# Fitting a minibinder to an arginine-rich face of an HPF/RaiA protein

A lone phenylalanine, surrounded by arginines, supplied the only aromatic ring in the target site. The target was an HPF/RaiA family ribosome-associated protein from Betaproteobacteria, and its partner was a helical minibinder of 66 residues.

Target sequence: MQIIFESRDSAATSMREMAIERVRFVLRRMADLVPRAKVQFSDVNGPRGGVDKRCQVELTTPSAGTVVIASLAQDWRTALDRSLTRASRVLMRTVERHQKTKRGARLSRLPEPGGANEQS

Starting binder: SMKEMYNLYEDGLPARGKEARRLAEQALQKLKDEASEFSEDDFQFLANIFQTFIEDDQEDLDEAAQ

The predicted pose of the binder on its target:
Amino acid sequence: MQIIFESRDSAATSMREMAIERVRFVLRRMADLVPRAKVQFSDVNGPRGGVDKRCQVELTTPSAGTVVIASLAQDWRTALDRSLTRASRVLMRTVERHQKTKRGARLSRLPEPGGANEQS
Amino acid sequence: SMKEMYNLYEDGLPARGKEARRLAEQALQKLKDEASEFSEDDFQFLANIFQTFIEDDQEDLDEAAQ
């Protein structure tokens, strides 16, 4: 799994190692599904510094497409944590839907008895 | 220790539903009870994860109620 970190703020730059560690930690069970993850920090209020720190997490998955989640928080760590949690949940739901679609094809094709739980 | 706590609750947290919220709330309460065992940064990390999990589940419930 490749992790890409981008930031425009010197304070967020100090978060680089922590952000990479948190991405690797949260996604460790899904690393086979996510060859690339990108984390981008930005400050919505820019000139004033502000309470709105933005973190965008982008998960590239060959099987489930690309998941992009952005969250706002007062600090960089909270914004990162929110985006990572939400992105991982969206990924899990997308993977589950893909698997259900493949299995659901048998159910949508009836009238054959084998598809209606007549199996023992 | 942090890795162990996160692993324990990650295995028990289903993707959605009322049970997921209850387990996340229990995990957050245990984290608060053991707060002295964690650095401020580690505590905030786990708290943010569990709180986000609770908030997203509440959003799903609110939509279902409408």

All structures and binding effects described here were computed, not measured. Each design was made from the best one so far, the incumbent, and compared with it.

## The polar contacts of helices 1 and 3

The first design changed the binder's aspartate 11 to tyrosine, aspartate 41 to leucine and asparagine 48 to lysine. On helix 1, Asp11 had formed a salt bridge with target Arg29. On helix 3, Asp41 had paired with target Arg22 and Arg77, while Asn48 had hydrogen-bonded to target Thr78 and Asp81. For this variant, binding was expected to be far weaker than the incumbent's. No reliable placement on the target emerged. Lost polar contacts were a plausible cause, but no single mutation could be blamed.

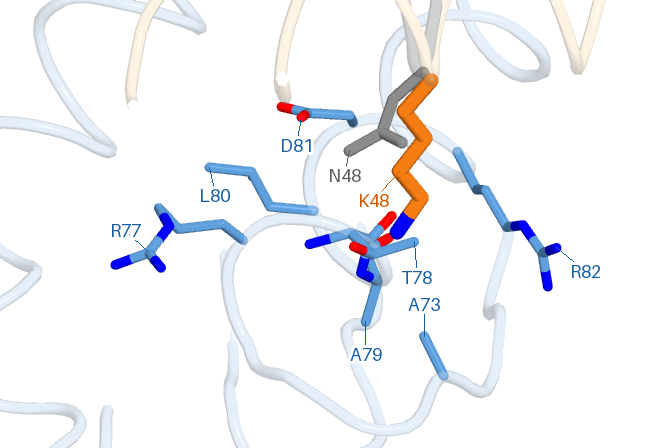
Asparagine 48 (gray) to lysine (orange), with the variant overlaid on the earlier pose and target residues including Thr78 and Asp81 in blue. The close-ups each come from a single predicted structure, whose polar contacts are dashed; the discussion ignores those that don't recur across predictions.

Aspartate 60 to glutamate lengthened a helix 3 side chain that had made no lasting target contact. Predicted binding held. Glu60 reached target Arg93, but exposed salt bridges often gain little over contact with water, which may explain the tie. The mutation was not kept.

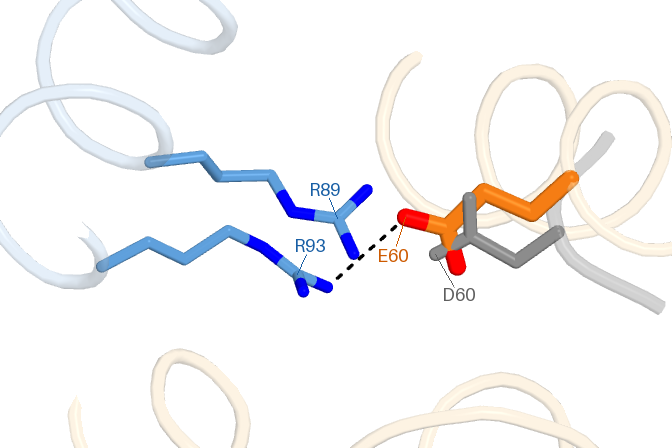
Aspartate 60 to glutamate, beside target Arg89 and Arg93.

Aspartate 56 to leucine, a turn away, replaced a residue that had rested against target Arg86 and paired with its charge. As a result, computed affinity stayed about level. Leu56 lay against target Arg86 and Arg89, and binder Arg16 gained a salt bridge to target Glu96. These contacts may have offset the lost pairing. Asp56 stayed.

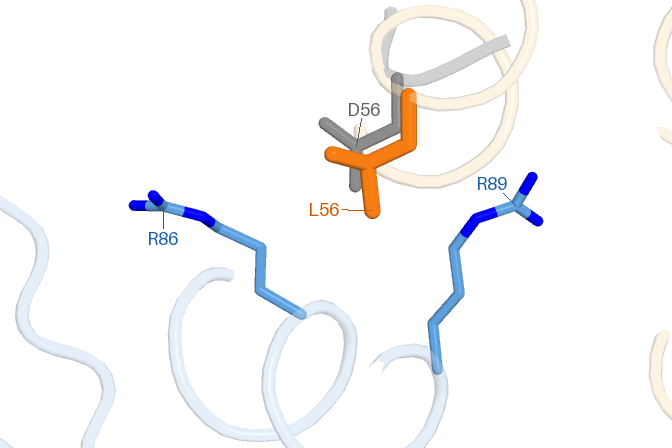
Aspartate 56 to leucine, beside target Arg86 and Arg89.

## The surface from target Arg22 to Met30

Glutamate 10 to methionine removed a helix 1 charge that had paired with target Arg28 and Arg29. According to the prediction, this made the binder better at holding the target. The binder shifted, and Met10 settled against target Arg29 and Met30. Binder Tyr6, Tyr9 and Leu13 gained packing with target Arg29, Val26 and Met30, respectively, while binder Asn7 lost its hydrogen bond to target Arg28. Broader nonpolar contact probably outweighed the lost polar bonds. This design became the incumbent.

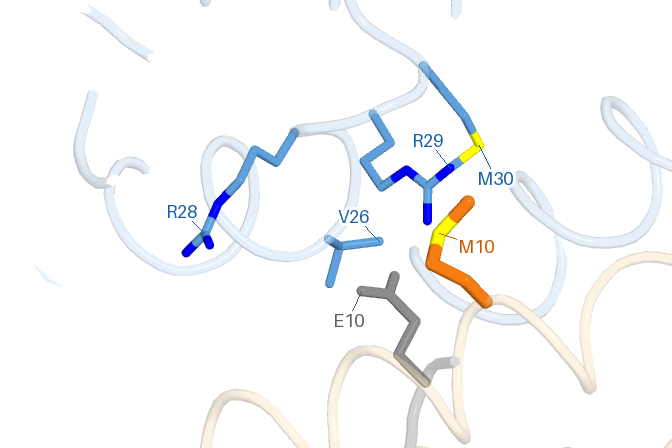
Glutamate 10 to methionine, near target Val26, Arg28, Arg29 and Met30.

Phenylalanine 45 to isoleucine took a ring from helix 3 that had touched target Arg22, Phe25, Val26 and Asp81. With this mutation, the modelled binder appeared to bind about as tightly. Ile45 retained only Arg22 and Phe25, but binder Tyr6 and Tyr9 gained hydrogen bonds to the target backbone, perhaps in compensation. Phe45 remained.

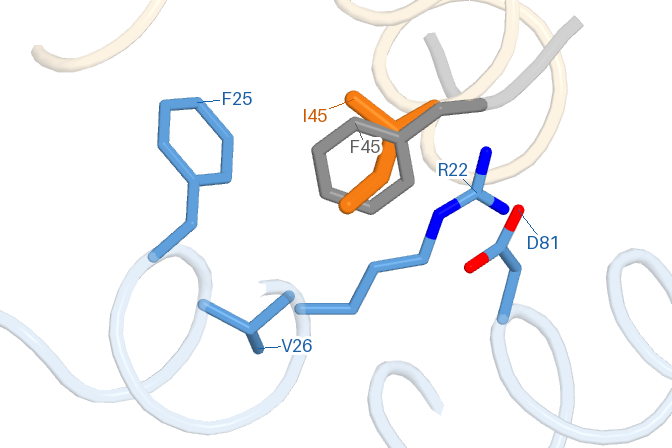
Phenylalanine 45 to isoleucine, among target Arg22, Phe25, Val26 and Asp81.

## Helix 1 and its neighbors

Leucine 13 to glutamine altered a helix 1 residue nestled among target Met30, Ser88, Arg89 and Met92. When it was introduced, binding was predicted to weaken. Gln13 found no stable partner, and binder Tyr6, Tyr9 and Met10 lost packing, although Lys3, Asn7 and Asp11 picked up contacts. A polar amide probably suited the methionine-flanked patch poorly.

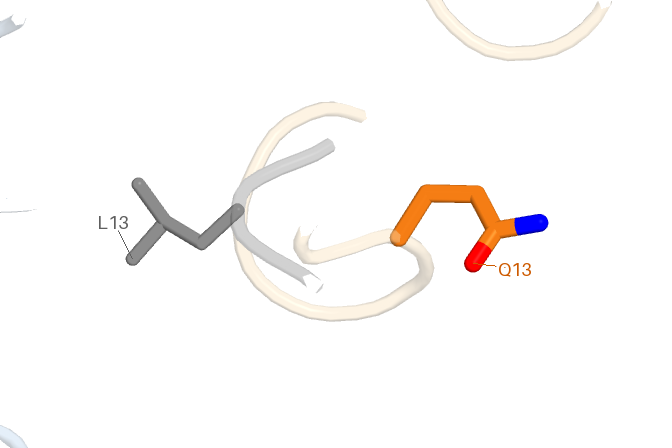
Leucine 13 to glutamine, with the old binder overlaid on the new pose and no target residue near enough to draw.

Leucine 13 to tyrosine put an aromatic ring at the position facing that same patch. For this variant, expected binding was weaker than the incumbent's. The binder moved, Tyr13 made no persistent contact, and binder Tyr6 and Tyr9 again lost packing. The patch seemed sensitive to shape as well as polarity, and Leu13 stayed.

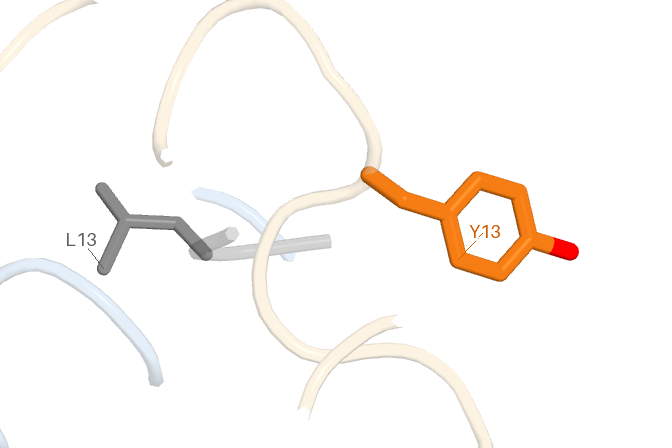
Leucine 13 to tyrosine, with the old binder overlaid on the new pose and no target residue within drawing range.

Another design combined tyrosine 9 to isoleucine, glutamine 44 to glutamate and aspartate 57 to glycine. Tyr9 had touched target Val26 and Thr85 and hydrogen-bonded to Ser88. On helix 3, Gln44 had only grazed target Arg77, as Asp57 had target Arg89. The predicted consequence was improved binding.

Ile9 merely brushed target Phe25, Glu44 sat near the like charge of target Asp75, and Gly57 had no regular partner. Binder Pro14, however, gained packing against target Met92 and Glu96, while Leu13 left target Met30. The mutated residues' own contacts did not explain the gain, which may have come from resettling nearby. All three mutations passed into the new incumbent.

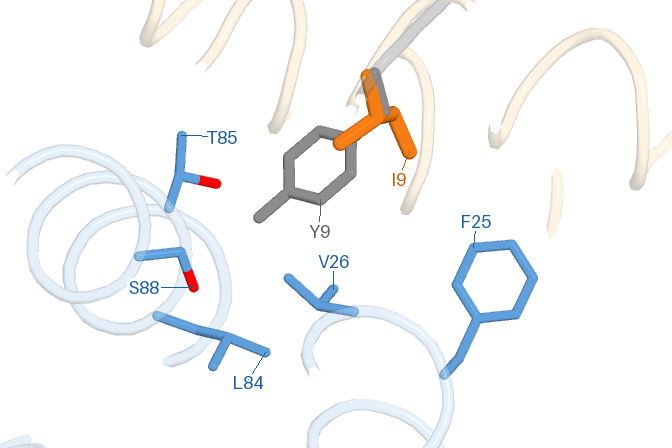
Tyrosine 9 to isoleucine, near target Phe25, Val26, Thr85 and Ser88.

Next came methionine 10 to arginine, aspartate 41 to leucine and aspartate 60 to lysine. Met10 had leaned on target Arg29, Asp41 had skimmed target Arg22, and Asp60 had by now paired with target Arg89 and Arg93. As a result of these mutations, predicted affinity fell sharply. None of the new side chains held a contact, and binder Tyr6 lost its hydrogen bonds to the target backbone. Added positive charge probably repelled the target's arginines, though the individual effects were not separated.

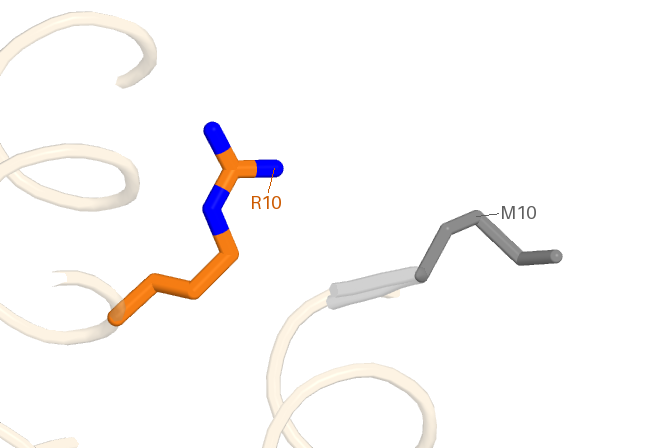
Methionine 10 to arginine, with the old binder overlaid on the new pose and no target residue close enough to show.

## Helix 3 opposite target Phe25

Phenylalanine 45 to methionine put a flexible chain where the ring had met target Arg22, Phe25, Val26 and Asp81. According to the prediction, the binder was no better or worse at holding the target. Met45 kept Arg22 and Phe25, binder Glu44 paired with target Arg77, and binder Pro14 lost target Met92. Gains and losses apparently balanced.

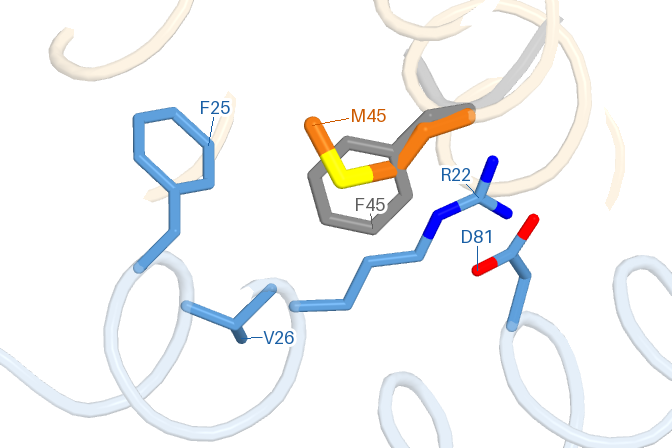
Phenylalanine 45 to methionine, facing target Arg22, Phe25, Val26 and Asp81.

Phenylalanine 45 to histidine offered the same target residues a smaller, more polar ring. With it, the binder appeared in the model to bind about as tightly. His45 rested only on Arg22, while binder Asp41 and Glu44 gained salt bridges to target Arg22 and Arg77, respectively. The broad reach of Phe45 thus seemed replaceable, although no substitute displaced it.

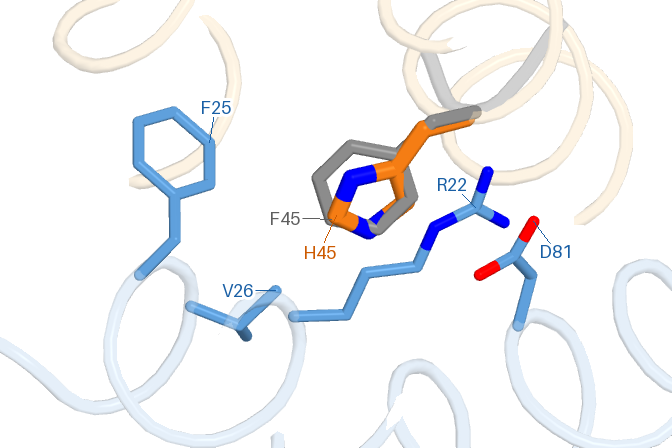
Phenylalanine 45 to histidine, facing target Arg22, Phe25, Val26 and Asp81.

## Helix 2 and the preceding loop

Alanine 24 to glycine removed a methyl group from helix 2, at a position without sustained target contact. Once it was introduced, binding was predicted to improve. Gly24 did not engage the target either, but binder Gly12 and Leu13 gained backbone hydrogen bonds with target Arg89. A small adjustment of the fold might have allowed this, though contacts at position 24 offered no explanation. This design became the incumbent.

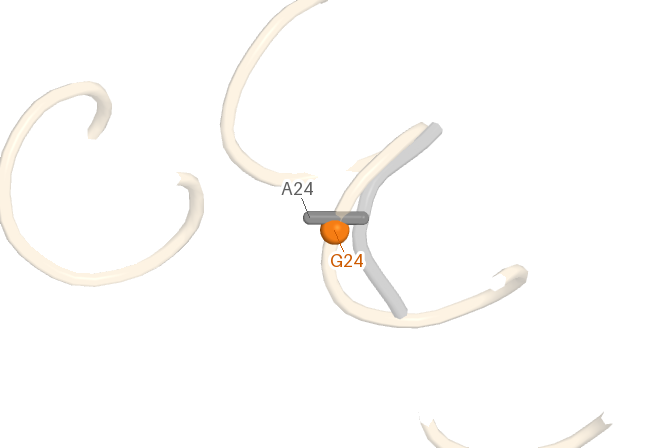
Alanine 24 to glycine, with no target residue near enough to draw.

Arginine 16 to aspartate reversed the charge of a loop residue that had lain against target Arg93, despite both being positive. For this variant, binding was expected to be on par with the incumbent's. Asp16 scarcely reached Arg93, so relief from repulsion may have been cancelled by lost packing. Arg16 was retained.

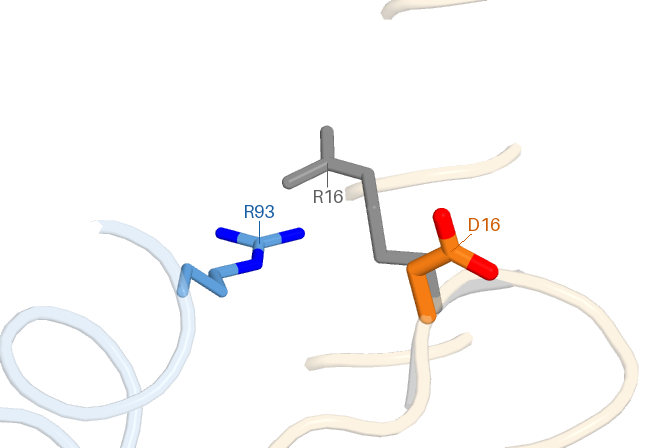
Arginine 16 to aspartate, beside target Arg93.

## Along the target helix from Thr78 to Arg93

One design joined arginine 16 to leucine, glutamate 44 to leucine and asparagine 48 to isoleucine. Arg16 had touched target Arg93, Glu44 had sat near target Asp75, and Asn48 had fitted against target Thr78 and Asp81, hydrogen-bonding to the latter. Computed binding worsened greatly. The complex was too uncertain for its contacts to be read. Isoleucine could not replace the hydrogen bond of Asn48, a possible cause that the accompanying mutations left unproven.

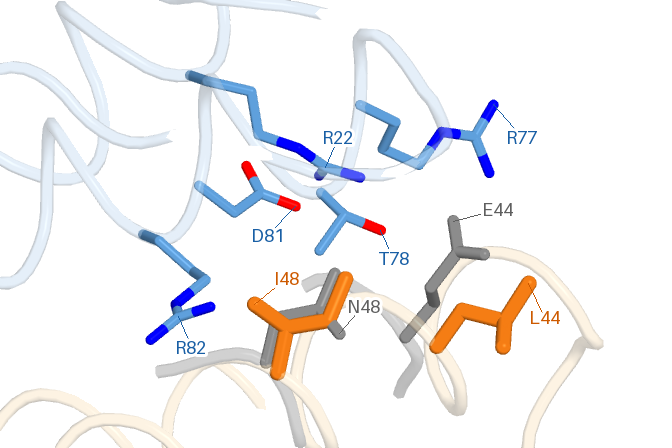
Asparagine 48 to isoleucine and glutamate 44 to leucine, near target Arg77, Thr78 and Asp81.

Phenylalanine 45 to glutamine, asparagine 48 to tyrosine and aspartate 56 to tryptophan together resurfaced helix 3. Phe45 had covered the patch around target Phe25, Asn48 had met target Thr78 and Asp81, and Asp56 had paired with target Arg86 and Arg89. As a result, predicted affinity dropped steeply. No trustworthy binding arrangement was found. Bulky rings in place of short polar side chains may have both crowded the interface and removed its polar bonds.

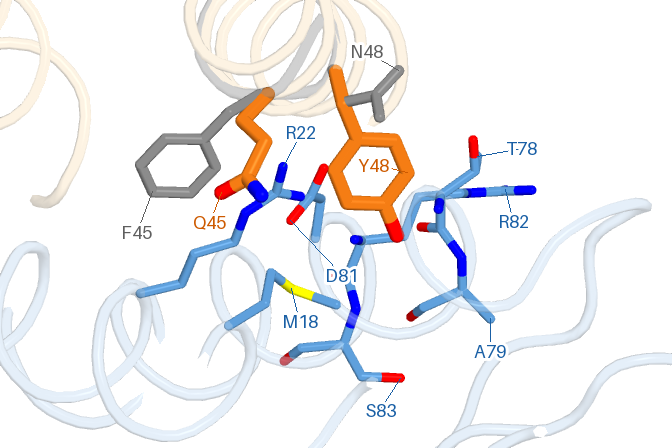
Phenylalanine 45 to glutamine and asparagine 48 to tyrosine, overlaid on the earlier pose near target Arg22, Thr78 and Asp81.

Leucine 13 to alanine shortened the side chain that had lain against target Ser88, Arg89 and Met92. According to the prediction, this made the binder worse at holding the target. Ala13 still touched Arg89 and Met92 and kept the backbone hydrogen bond, but no longer reached Ser88. Binder Tyr6 also lost its hold on target Arg28 and Arg29. As with glutamine and tyrosine, the effects spread along helix 1, suggesting that leucine's fit helped seat the whole helix.

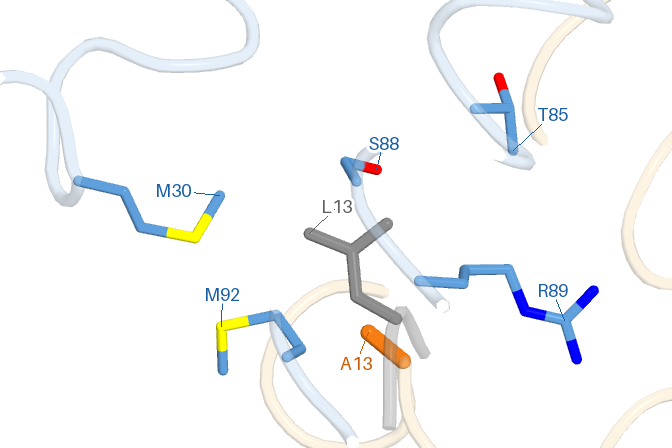
Leucine 13 to alanine, near target Met30, Ser88, Arg89 and Met92.

## The interface as a whole

The best design carried glutamate 10 to methionine, tyrosine 9 to isoleucine, glutamine 44 to glutamate, aspartate 57 to glycine and alanine 24 to glycine. It was predicted to bind far better than the start, with a confidently modelled interface.

Final binder: SMKEMYNLIMDGLPARGKEARRLGEQALQKLKDEASEFSEDDFEFLANIFQTFIEDGQEDLDEAAQ

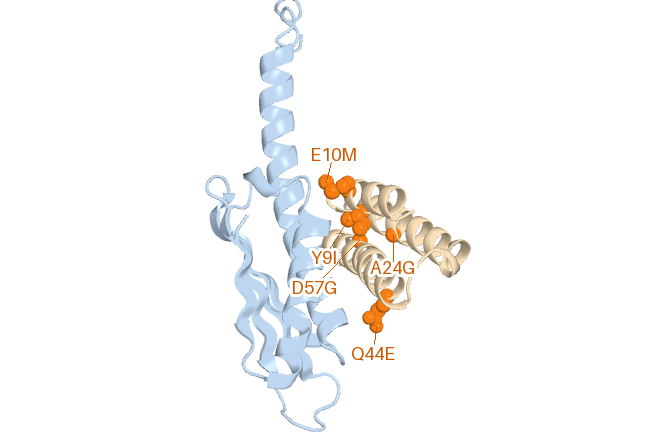
The final complex, with the target pale blue, the binder pale orange and side chains that differ from the start as orange spheres.

On helix 1, the predictions favored nonpolar packing: methionine at position 10 against target Arg29, and leucine at 13 against target Ser88, Arg89 and Met92. Binder Tyr6 lay across target Phe25, Val26, Arg28 and Arg29 and hydrogen-bonded to the backbone there, while binder Gly12, Leu13 and Ala15 made backbone hydrogen bonds with target Arg89. Away from the contact surface, glycine was favored over alanine at 24.

On helix 3, the favored design kept a compact amide, Asn48, beside target Asp81, with Thr52 and Phe53 against target Thr85. Its acidic Glu55, Asp56 and Asp60 faced the target's row of Arg82, Arg86, Arg89 and Arg93. Position 45 tolerated isoleucine, methionine or histidine, and position 56 tolerated leucine.

The predictions disfavored a tiny, polar or bulky aromatic residue at 13. They also disfavored combinations that added positive charge opposite the arginines or replaced Asn48, although neither change was tested alone.